User: The target is a phage tail terminator family protein from Ruminiclostridium cellobioparum.

Target sequence: MITIEDIMDAINISLLSAFPEHSFYIENIPQNFKRPSFYIQLISDTWEDSNRSTTKERSSFQIIYFGTQNAYGITGIAEKSSVYETVKSLFKNGYIPVKNQMIKLSEQGFRAELRENRVNFTVDFEYFNLREENTQNLQKAKEIIINVKED

Starting minibinder sequence: SLLAKIAYLERQIARLKRRLKRLAARAEQLRASGRDAEVRRQIAEVQAQIQRAFRQLNYYKERYLDMLDRQ

Modelled complex:
Amino acid sequence: MITIEDIMDAINISLLSAFPEHSFYIENIPQNFKRPSFYIQLISDTWEDSNRSTTKERSSFQIIYFGTQNAYGITGIAEKSSVYETVKSLFKNGYIPVKNQMIKLSEQGFRAELRENRVNFTVDFEYFNLREENTQNLQKAKEIIINVKED
Amino acid sequence: SLLAKIAYLERQIARLKRRLKRLAARAEQLRASGRDAEVRRQIAEVQAQIQRAFRQLNYYKERYLDMLDRQ
């Protein structure tokens, strides 16, 4: 059984491996957040019956990189380009490990947009789950502190 | 405020997902008798409502992220 929480944790672990000194925020970000940092949130979550005991599920997540700012509040293109290429490389194989499974990105399921002070990534996944009566506990707003030496 | 609109939409999505779960259970109960067609239509409608709610939520979340980006 793969939950939204499991996928978020897997995304966070992948990013942490590539950016071990960055701050990470899940679903909630305080107004005084640190830069540079990553923010991960759920965009959408849908499902349909596949057969009598399984569902086909699709979920879409946004990963936001908040860049460092110069005196004018602008993040340099070299920094944004470097982060873009690194994050792209994490998803280029078309799947990620989640718990004991490999979860596939949807076709064209990785997209990125460079903004003035951030880089927005969208990642889409598709996977199958066994039908369960207690799947309603999807977490929408929580902070996950993953082995980062910051408060 | 943007956070109030986001919180409202998140609650709406949670309500719709609970309704969807109940409809899915009912459809399974009716499958053996072949009487699940109307419930499956309702499932499709609730899924469409959830998709629309996520689009609205993402609009307000993007505006909130733009605000954070400028501080």
């Amino acid at each position: 059984m793969i939950t939204i929480e499991d996928i978020m944790d897997a995304i966070n672990i992948s990013l942490l491996s590539a950016f071990p000194e960055h701050s990470f925020y899940i679903e909630n970000i305080p107004q005084n957040f640190k830069r540079p940092s990553f923010y991960i949130q759920l965009i959408s979550d849908t499902w349909e019956d596949s057969n009598r005991s399984t569902t086909k599920e699709r979920s879409s997540f946004q990963i936001i990189y908040f860049g460092t700012q110069n005196a004018y509040g602008i993040t340099g293109i070299a920094e944004k380009s470097s982060v873009y290429e690194t994050v792209k490389s994490l998803f280029k194989n078309g799947y990620i490990p989640v718990k004991n499974q490999m979860i596939k990105l949807s076709e064209q399921g990785f997209r990125a947009e460079l903004r003035e002070n951030r880089v927005n990534f969208t990642v889409d996944f598709e996977y199958f789950n066994l039908r369960e009566e207690n799947t309603q506990n999807l977490q929408k707003a929580k902070e996950i502190i993953i082995n980062v030496k910051e408060d | 405020s943007l956070l109030a609109k986001i919180a409202y939409l998140e609650r709406q999505i949670a309500r719709l997902k609970r309704r969807l779960k109940r409809l899915a259970a009912r459809a399974e109960q009716l499958r053996a008798s072949g009487r699940d067609a109307e419930v499956r239509r309702q499932i499709a409608e609730v899924q469409a409502q959830i998709q629309r709610a996520f689009r609205q939520l993402n609009y307000y979340k993007e505006r909130y992220l733009d605000m954070l980006d400028r501080q």

Advisor: Every structure and outcome here reflects how a predictive model sees the interface, and none is a laboratory measurement.

User: What does Glu28Lys + Gln47Trp + Asp66Glu do to the binder?

Advisor: Predicted affinity falls. The candidate reverses a charge in helix 1, and adds a bulky ring and lengthens an acid in helix 2. Neither it nor the starting binder has a reliable placement on the target, so no contact explains the loss.

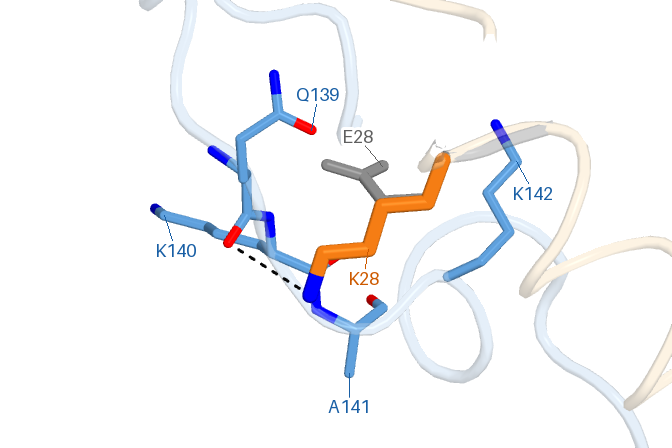
Glu28Lys near target Gln139 to Lys142, with the old binder laid onto the new pose; old side chains are gray, new ones orange and target residues blue. Each close-up shows one of several predicted models, with close polar atoms joined by dashes; a bond that most other predictions lack is treated as absent in the text.

User: What about Val46Thr?

Advisor: This is predicted to be neutral. Threonine keeps valine's branched shape while adding a hydroxyl to helix 2, and the binding mode stays uncertain. The starting binder remains the parent sequence.

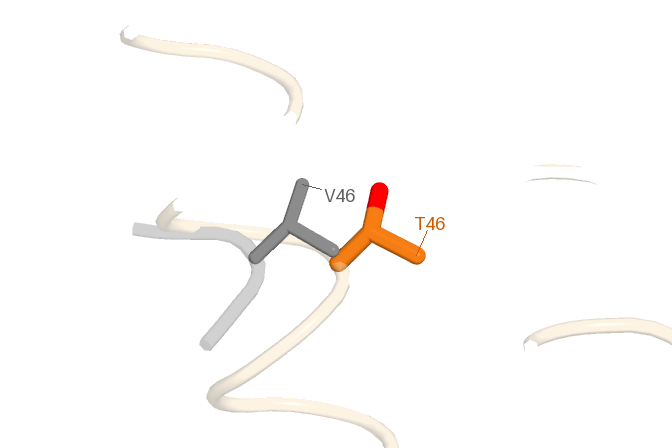
Val46Thr, with no target residue near enough to draw.

User: And Lys61Asn?

Advisor: The candidate is expected to be a weaker binder. A long, positive side chain in helix 2 becomes a short amide, but without a dependable pose I cannot tie that to a lost interaction.

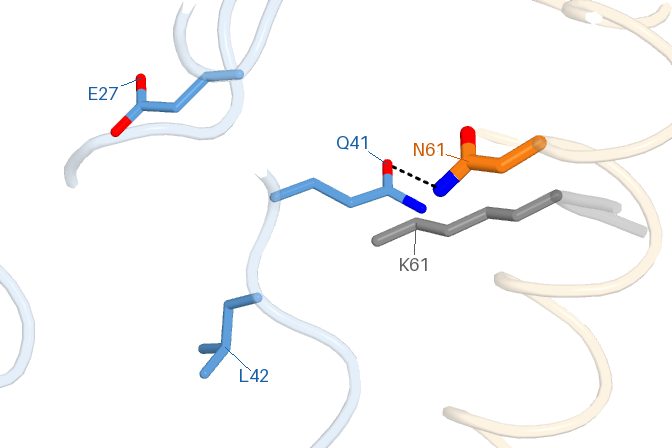
Lys61Asn with target Glu27, Gln41 and Leu42.

User: How does Phe54Asn + Gln71Ser fare?

Advisor: It is predicted to bind worse. Helix 2 loses an aromatic ring and the terminal residue shrinks. The placement is still unresolved, and neither change can be blamed individually.

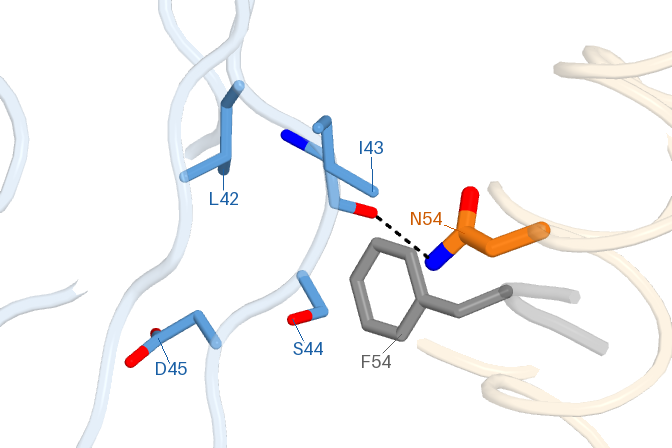
Phe54Asn with target Leu42, Ile43, Ser44 and Asp45.

User: What happens with Ala14Leu + Gln47Leu?

Advisor: Predicted affinity decreases. Each helix gains a leucine, yet the added hydrophobic surface gives the binder no definite site.

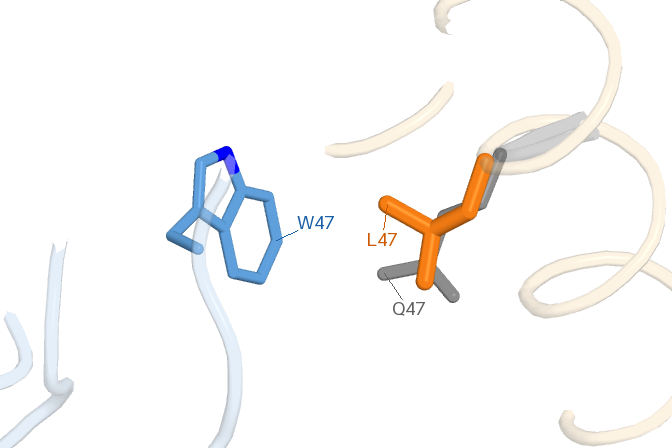
Gln47Leu with target Trp47, the old binder laid onto the new pose.

User: And Leu68Phe?

Advisor: The change is predicted to be deleterious. It puts a larger, flat ring near the end of helix 2, with no trustworthy contacts to show why that is disfavored.

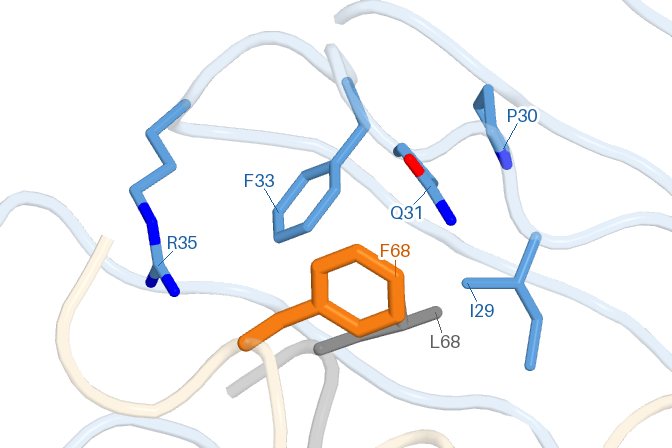
Leu68Phe with target Ile29, Pro30, Gln31, Phe33 and Arg35.

User: What does Gln47Lys do?

Advisor: Predicted affinity is about the same. Lysine is long and polar like glutamine, though charged, and the pose remains unsettled. The change is not kept.

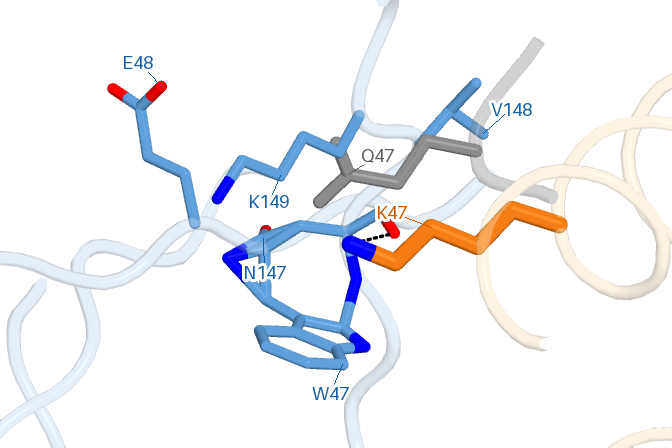
Gln47Lys with target Trp47, Glu48 and Asn147 to Lys149.

User: How about Glu28Ala + Gln51Leu + Phe54Asn?

Advisor: This candidate is predicted to bind worse. It removes a charge from helix 1, and in helix 2 makes a polar position hydrophobic and an aromatic one polar. Both candidates carrying Asn54 fare poorly, but neither isolates it or docks convincingly.

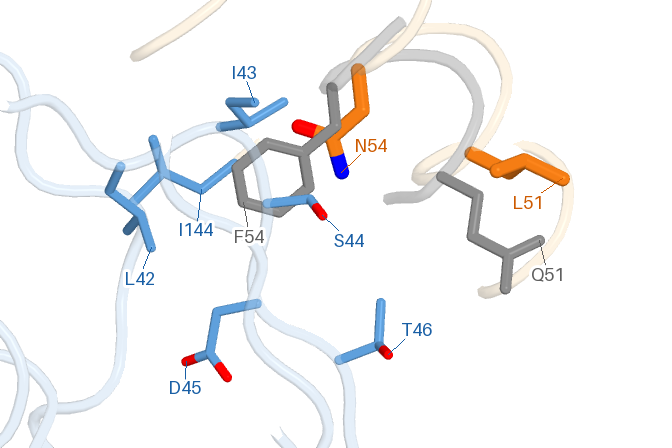
Phe54Asn + Gln51Leu with target Leu42 to Thr46 and Ile144.

User: And Asn58Phe?

Advisor: Predicted affinity falls. A ring replaces a small hydrogen-bonding group in helix 2. With both placements uncertain, the cause is unclear.

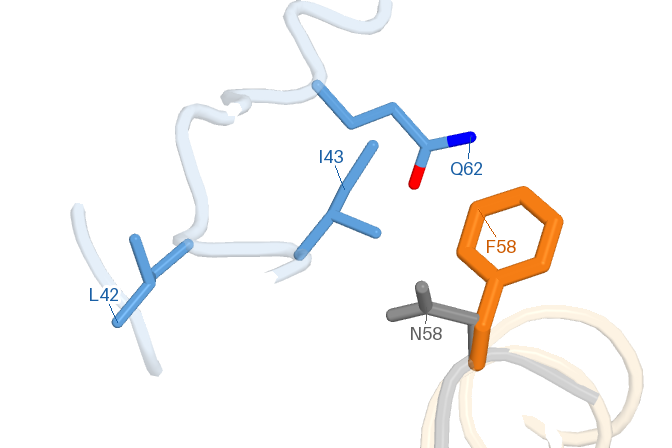
Asn58Phe with target Leu42, Ile43 and Gln62.

User: What does Leu65Ile do?

Advisor: Predicted affinity rises sharply, and this becomes the parent sequence. The binder now takes a well-defined pose, with Ile65 of helix 2 nestled against target Tyr39, Ile64, Phe66 and Arg118.

Leucine and isoleucine are equally large and similarly hydrophobic, but isoleucine branches closer to the backbone. That shape probably suits this largely nonpolar patch on the target's strands, although Leu65 offers no reliable pose for comparison.

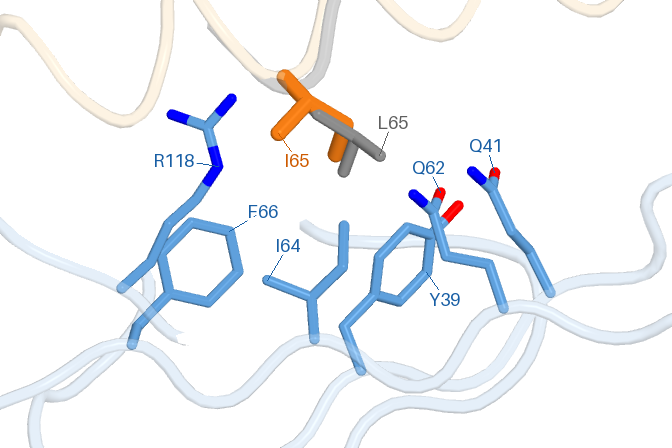
Leu65Ile with target Tyr39, Gln41, Gln62, Ile64, Phe66 and Arg118.

User: What about Glu38Gly?

Advisor: It is predicted to be neutral. Neither residue makes lasting contact with the target from this spot in helix 2, which may be why losing the side chain matters little. The parent sequence keeps Glu38.

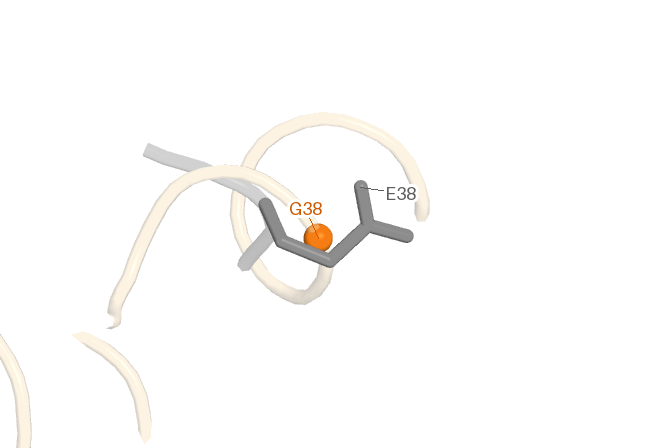
Glu38Gly, with no target residue within drawing range.

User: And Ile50Met + Met67Thr?

Advisor: A weaker binder is expected, so both changes are dropped. In helix 2, Met50 only grazes target Asp45, as isoleucine does, while the shorter Thr67 loses methionine's light touch on target Gln31.

Binder Leu68 gains packing against target Phe66, and backbone hydrogen bonds link Leu68 to target Arg35 and binder Gln71 to target Gln69. Those gains leave the decline poorly explained, though the lost Gln31 contact may contribute.

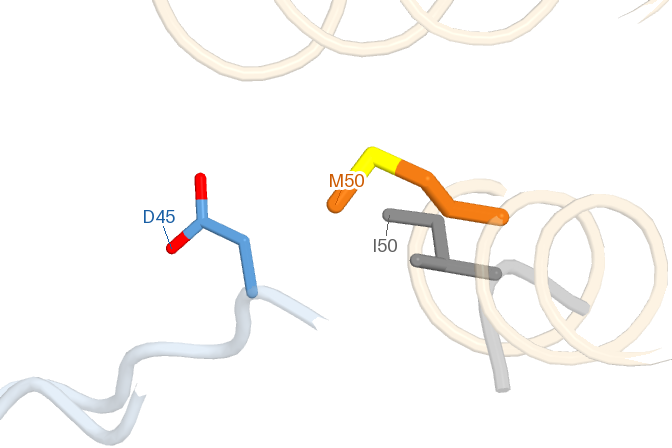
Ile50Met with target Asp45.

User: What follows from Phe54Gly + Lys61Ala + Ile65Leu?

Advisor: Predicted affinity decreases steeply, and the binder no longer has a defined placement. In the parent sequence, Phe54 lies over target Leu42, Ile43 and Ser44. Lys61 rests against target Gln41 and hydrogen-bonds to the Leu42 backbone, while Ile65 occupies its nonpolar patch.

Glycine and alanine cannot reach as far, and Leu65 restores the residue of the poorly placed starting binder. That reversal might suffice, but the three effects cannot be separated.

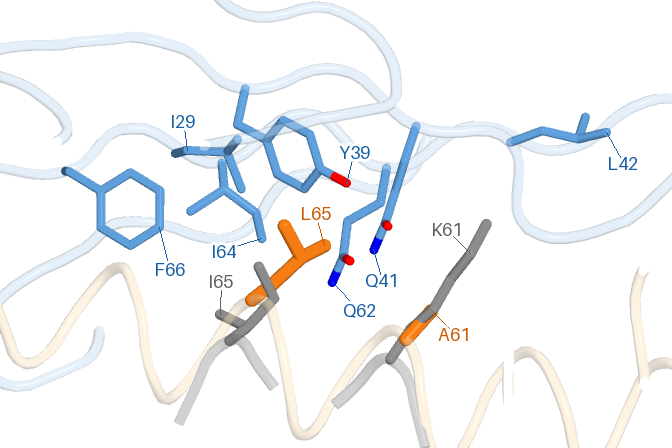
Ile65Leu + Lys61Ala laid onto the parent sequence's pose, with target Tyr39, Gln41, Leu42, Ile64 and Phe66 among the residues drawn.

User: How does Leu20Ile + Ala24Asp + Asp69Glu fare?

Advisor: The combination is predicted to be beneficial and becomes the parent sequence. In helix 1, positions 20 and 24 both keep their packing against target Trp47, and Asp24 adds a salt bridge to target Arg131. Binder Glu28 now packs and pairs with that arginine too, though it also comes near the like-charged target Asp49.

In helix 2, Glu69 keeps the packing and salt bridge with target Arg118, gives up the bridge to Arg35, and reaches Asn117, hydrogen-bonding to its backbone. The new charge pairing at Arg131 is a plausible source of the gain, but no change is isolated.

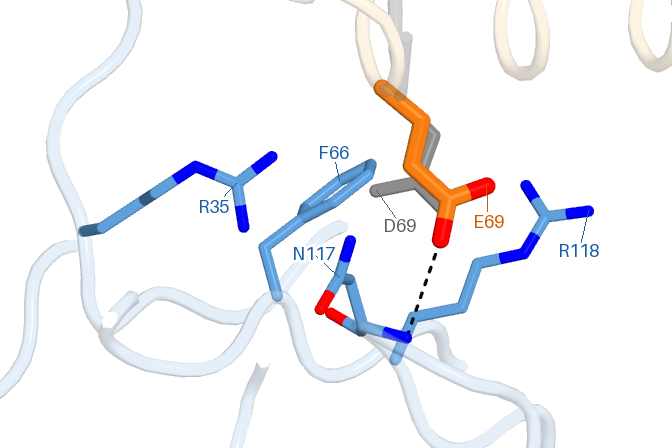
Asp69Glu with target Arg35, Phe66, Asn117 and Arg118.

User: And Glu62Gly + Glu69Asp?

Advisor: Predicted affinity increases, and both changes carry forward. Asp69 loses the contacts with target Asn117 but again bridges both Arg35 and Arg118, so the shorter acid may sit better between them.

Gly62, also in helix 2, forfeits glutamate's salt bridges to target Arg115 and Arg118 and touches nothing steadily. Contacts do not explain why that would help. Exposed salt bridges often contribute little, and Gly62 may simply be tolerated.

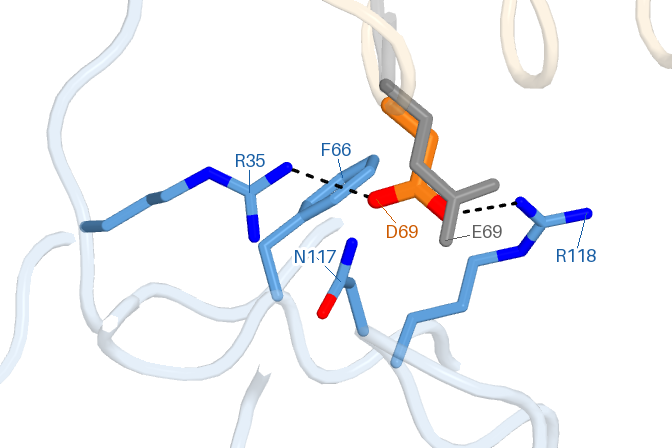
Glu69Asp with target Arg35, Phe66, Asn117 and Arg118.

User: What does Phe54Val do?

Advisor: This candidate is predicted to bind far worse. Phenylalanine spans target Leu42, Ile43 and Ser44, whereas valine merely brushes Ile43. The binder shifts, so that its Ile6 and Glu10 meet target Gln31 and Glu10 leaves the like-charged target Glu27. It also loses the Lys17 salt bridge to target Asp45 and the packing of Ile20 on target Trp47.

The broad ring apparently holds the helices in place, and a small hydrophobic side chain does not substitute. Phe54 stays.

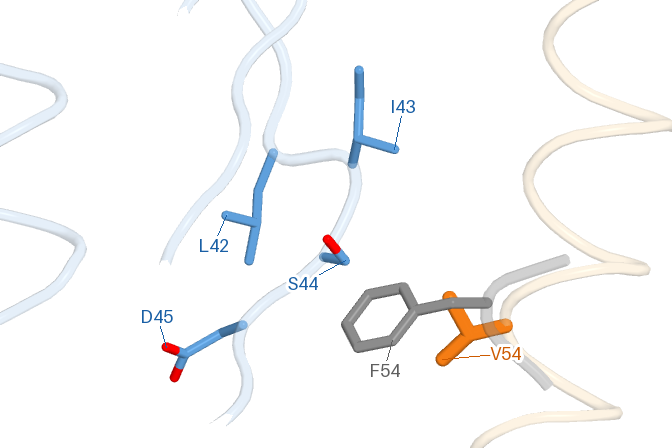
Phe54Val with target Leu42, Ile43, Ser44 and Asp45.

User: And Met67Leu?

Advisor: Predicted affinity falls, so Met67 stays. Methionine packs against target Gln31, and leucine loses that contact. The pose moves here as well: binder Ile6 and Glu10 reach Gln31 and binder Arg31 meets target Trp47, while Lys17 and Ile20 lose their partners.

Threonine also loses contact at this position, which suggests that methionine's long, flexible chain is what reaches this target loop.

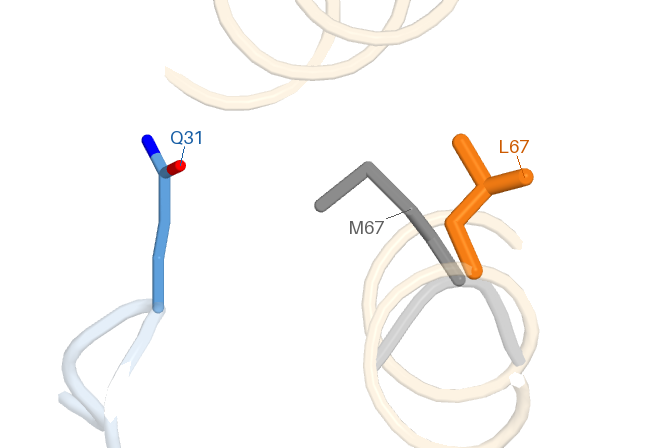
Met67Leu with target Gln31.

User: Which design comes out best overall?

Advisor: The one carrying Leu20Ile + Ala24Asp + Glu62Gly + Leu65Ile, with position 69 back at its original aspartate. It has a confidently modelled interface and is expected to be a much stronger binder than the start.

Final sequence: SLLAKIAYLERQIARLKRRIKRLDARAEQLRASGRDAEVRRQIAEVQAQIQRAFRQLNYYKGRYIDMLDRQ

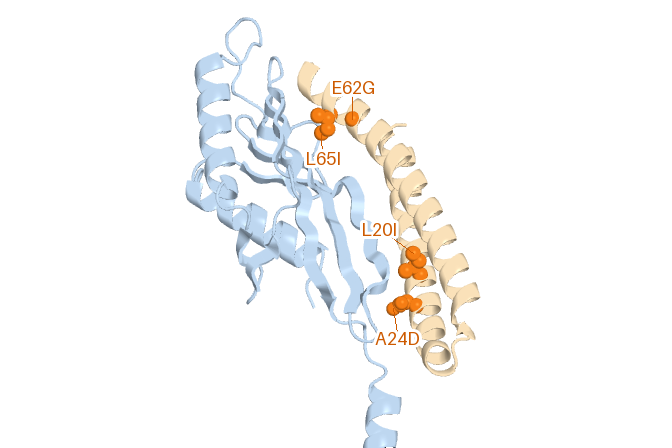
The whole final complex, with the target pale blue, the binder pale orange and side chains that differ from the start as orange spheres.

User: What does this target want from a binder?

Advisor: The predictions favor a helix laid along the target's strands with well-fitted hydrophobic anchors. The best supported are isoleucine at binder position 65, against target Tyr39, Ile64 and Phe66, and a broad aromatic ring at 54, over target Leu42 to Ser44. Methionine at 67 is preferred beside target Gln31, and Leu68 packs on the same loop.

Other support is inferred mainly from modelled contacts. The binder's amides at Gln47, Gln51 and Asn58 hydrogen-bond to the target backbone, Lys61 leans on target Gln41, and Ile20 and Ile43 pack against target Trp47. Acids at binder 24 and 28 pair with target Arg131, Asp66 with Arg118, and Asp69 with both Arg35 and Arg118. Binder Lys17 pairs with target Asp45, Lys21 with Glu132, and Arg31 and Arg40 with Asp49.

The predictions argue against shrinking position 54, putting leucine at 65 or shortening 67. They also caution against judging a change by added contacts alone, since a candidate can gain hydrogen bonds and still be predicted to bind worse.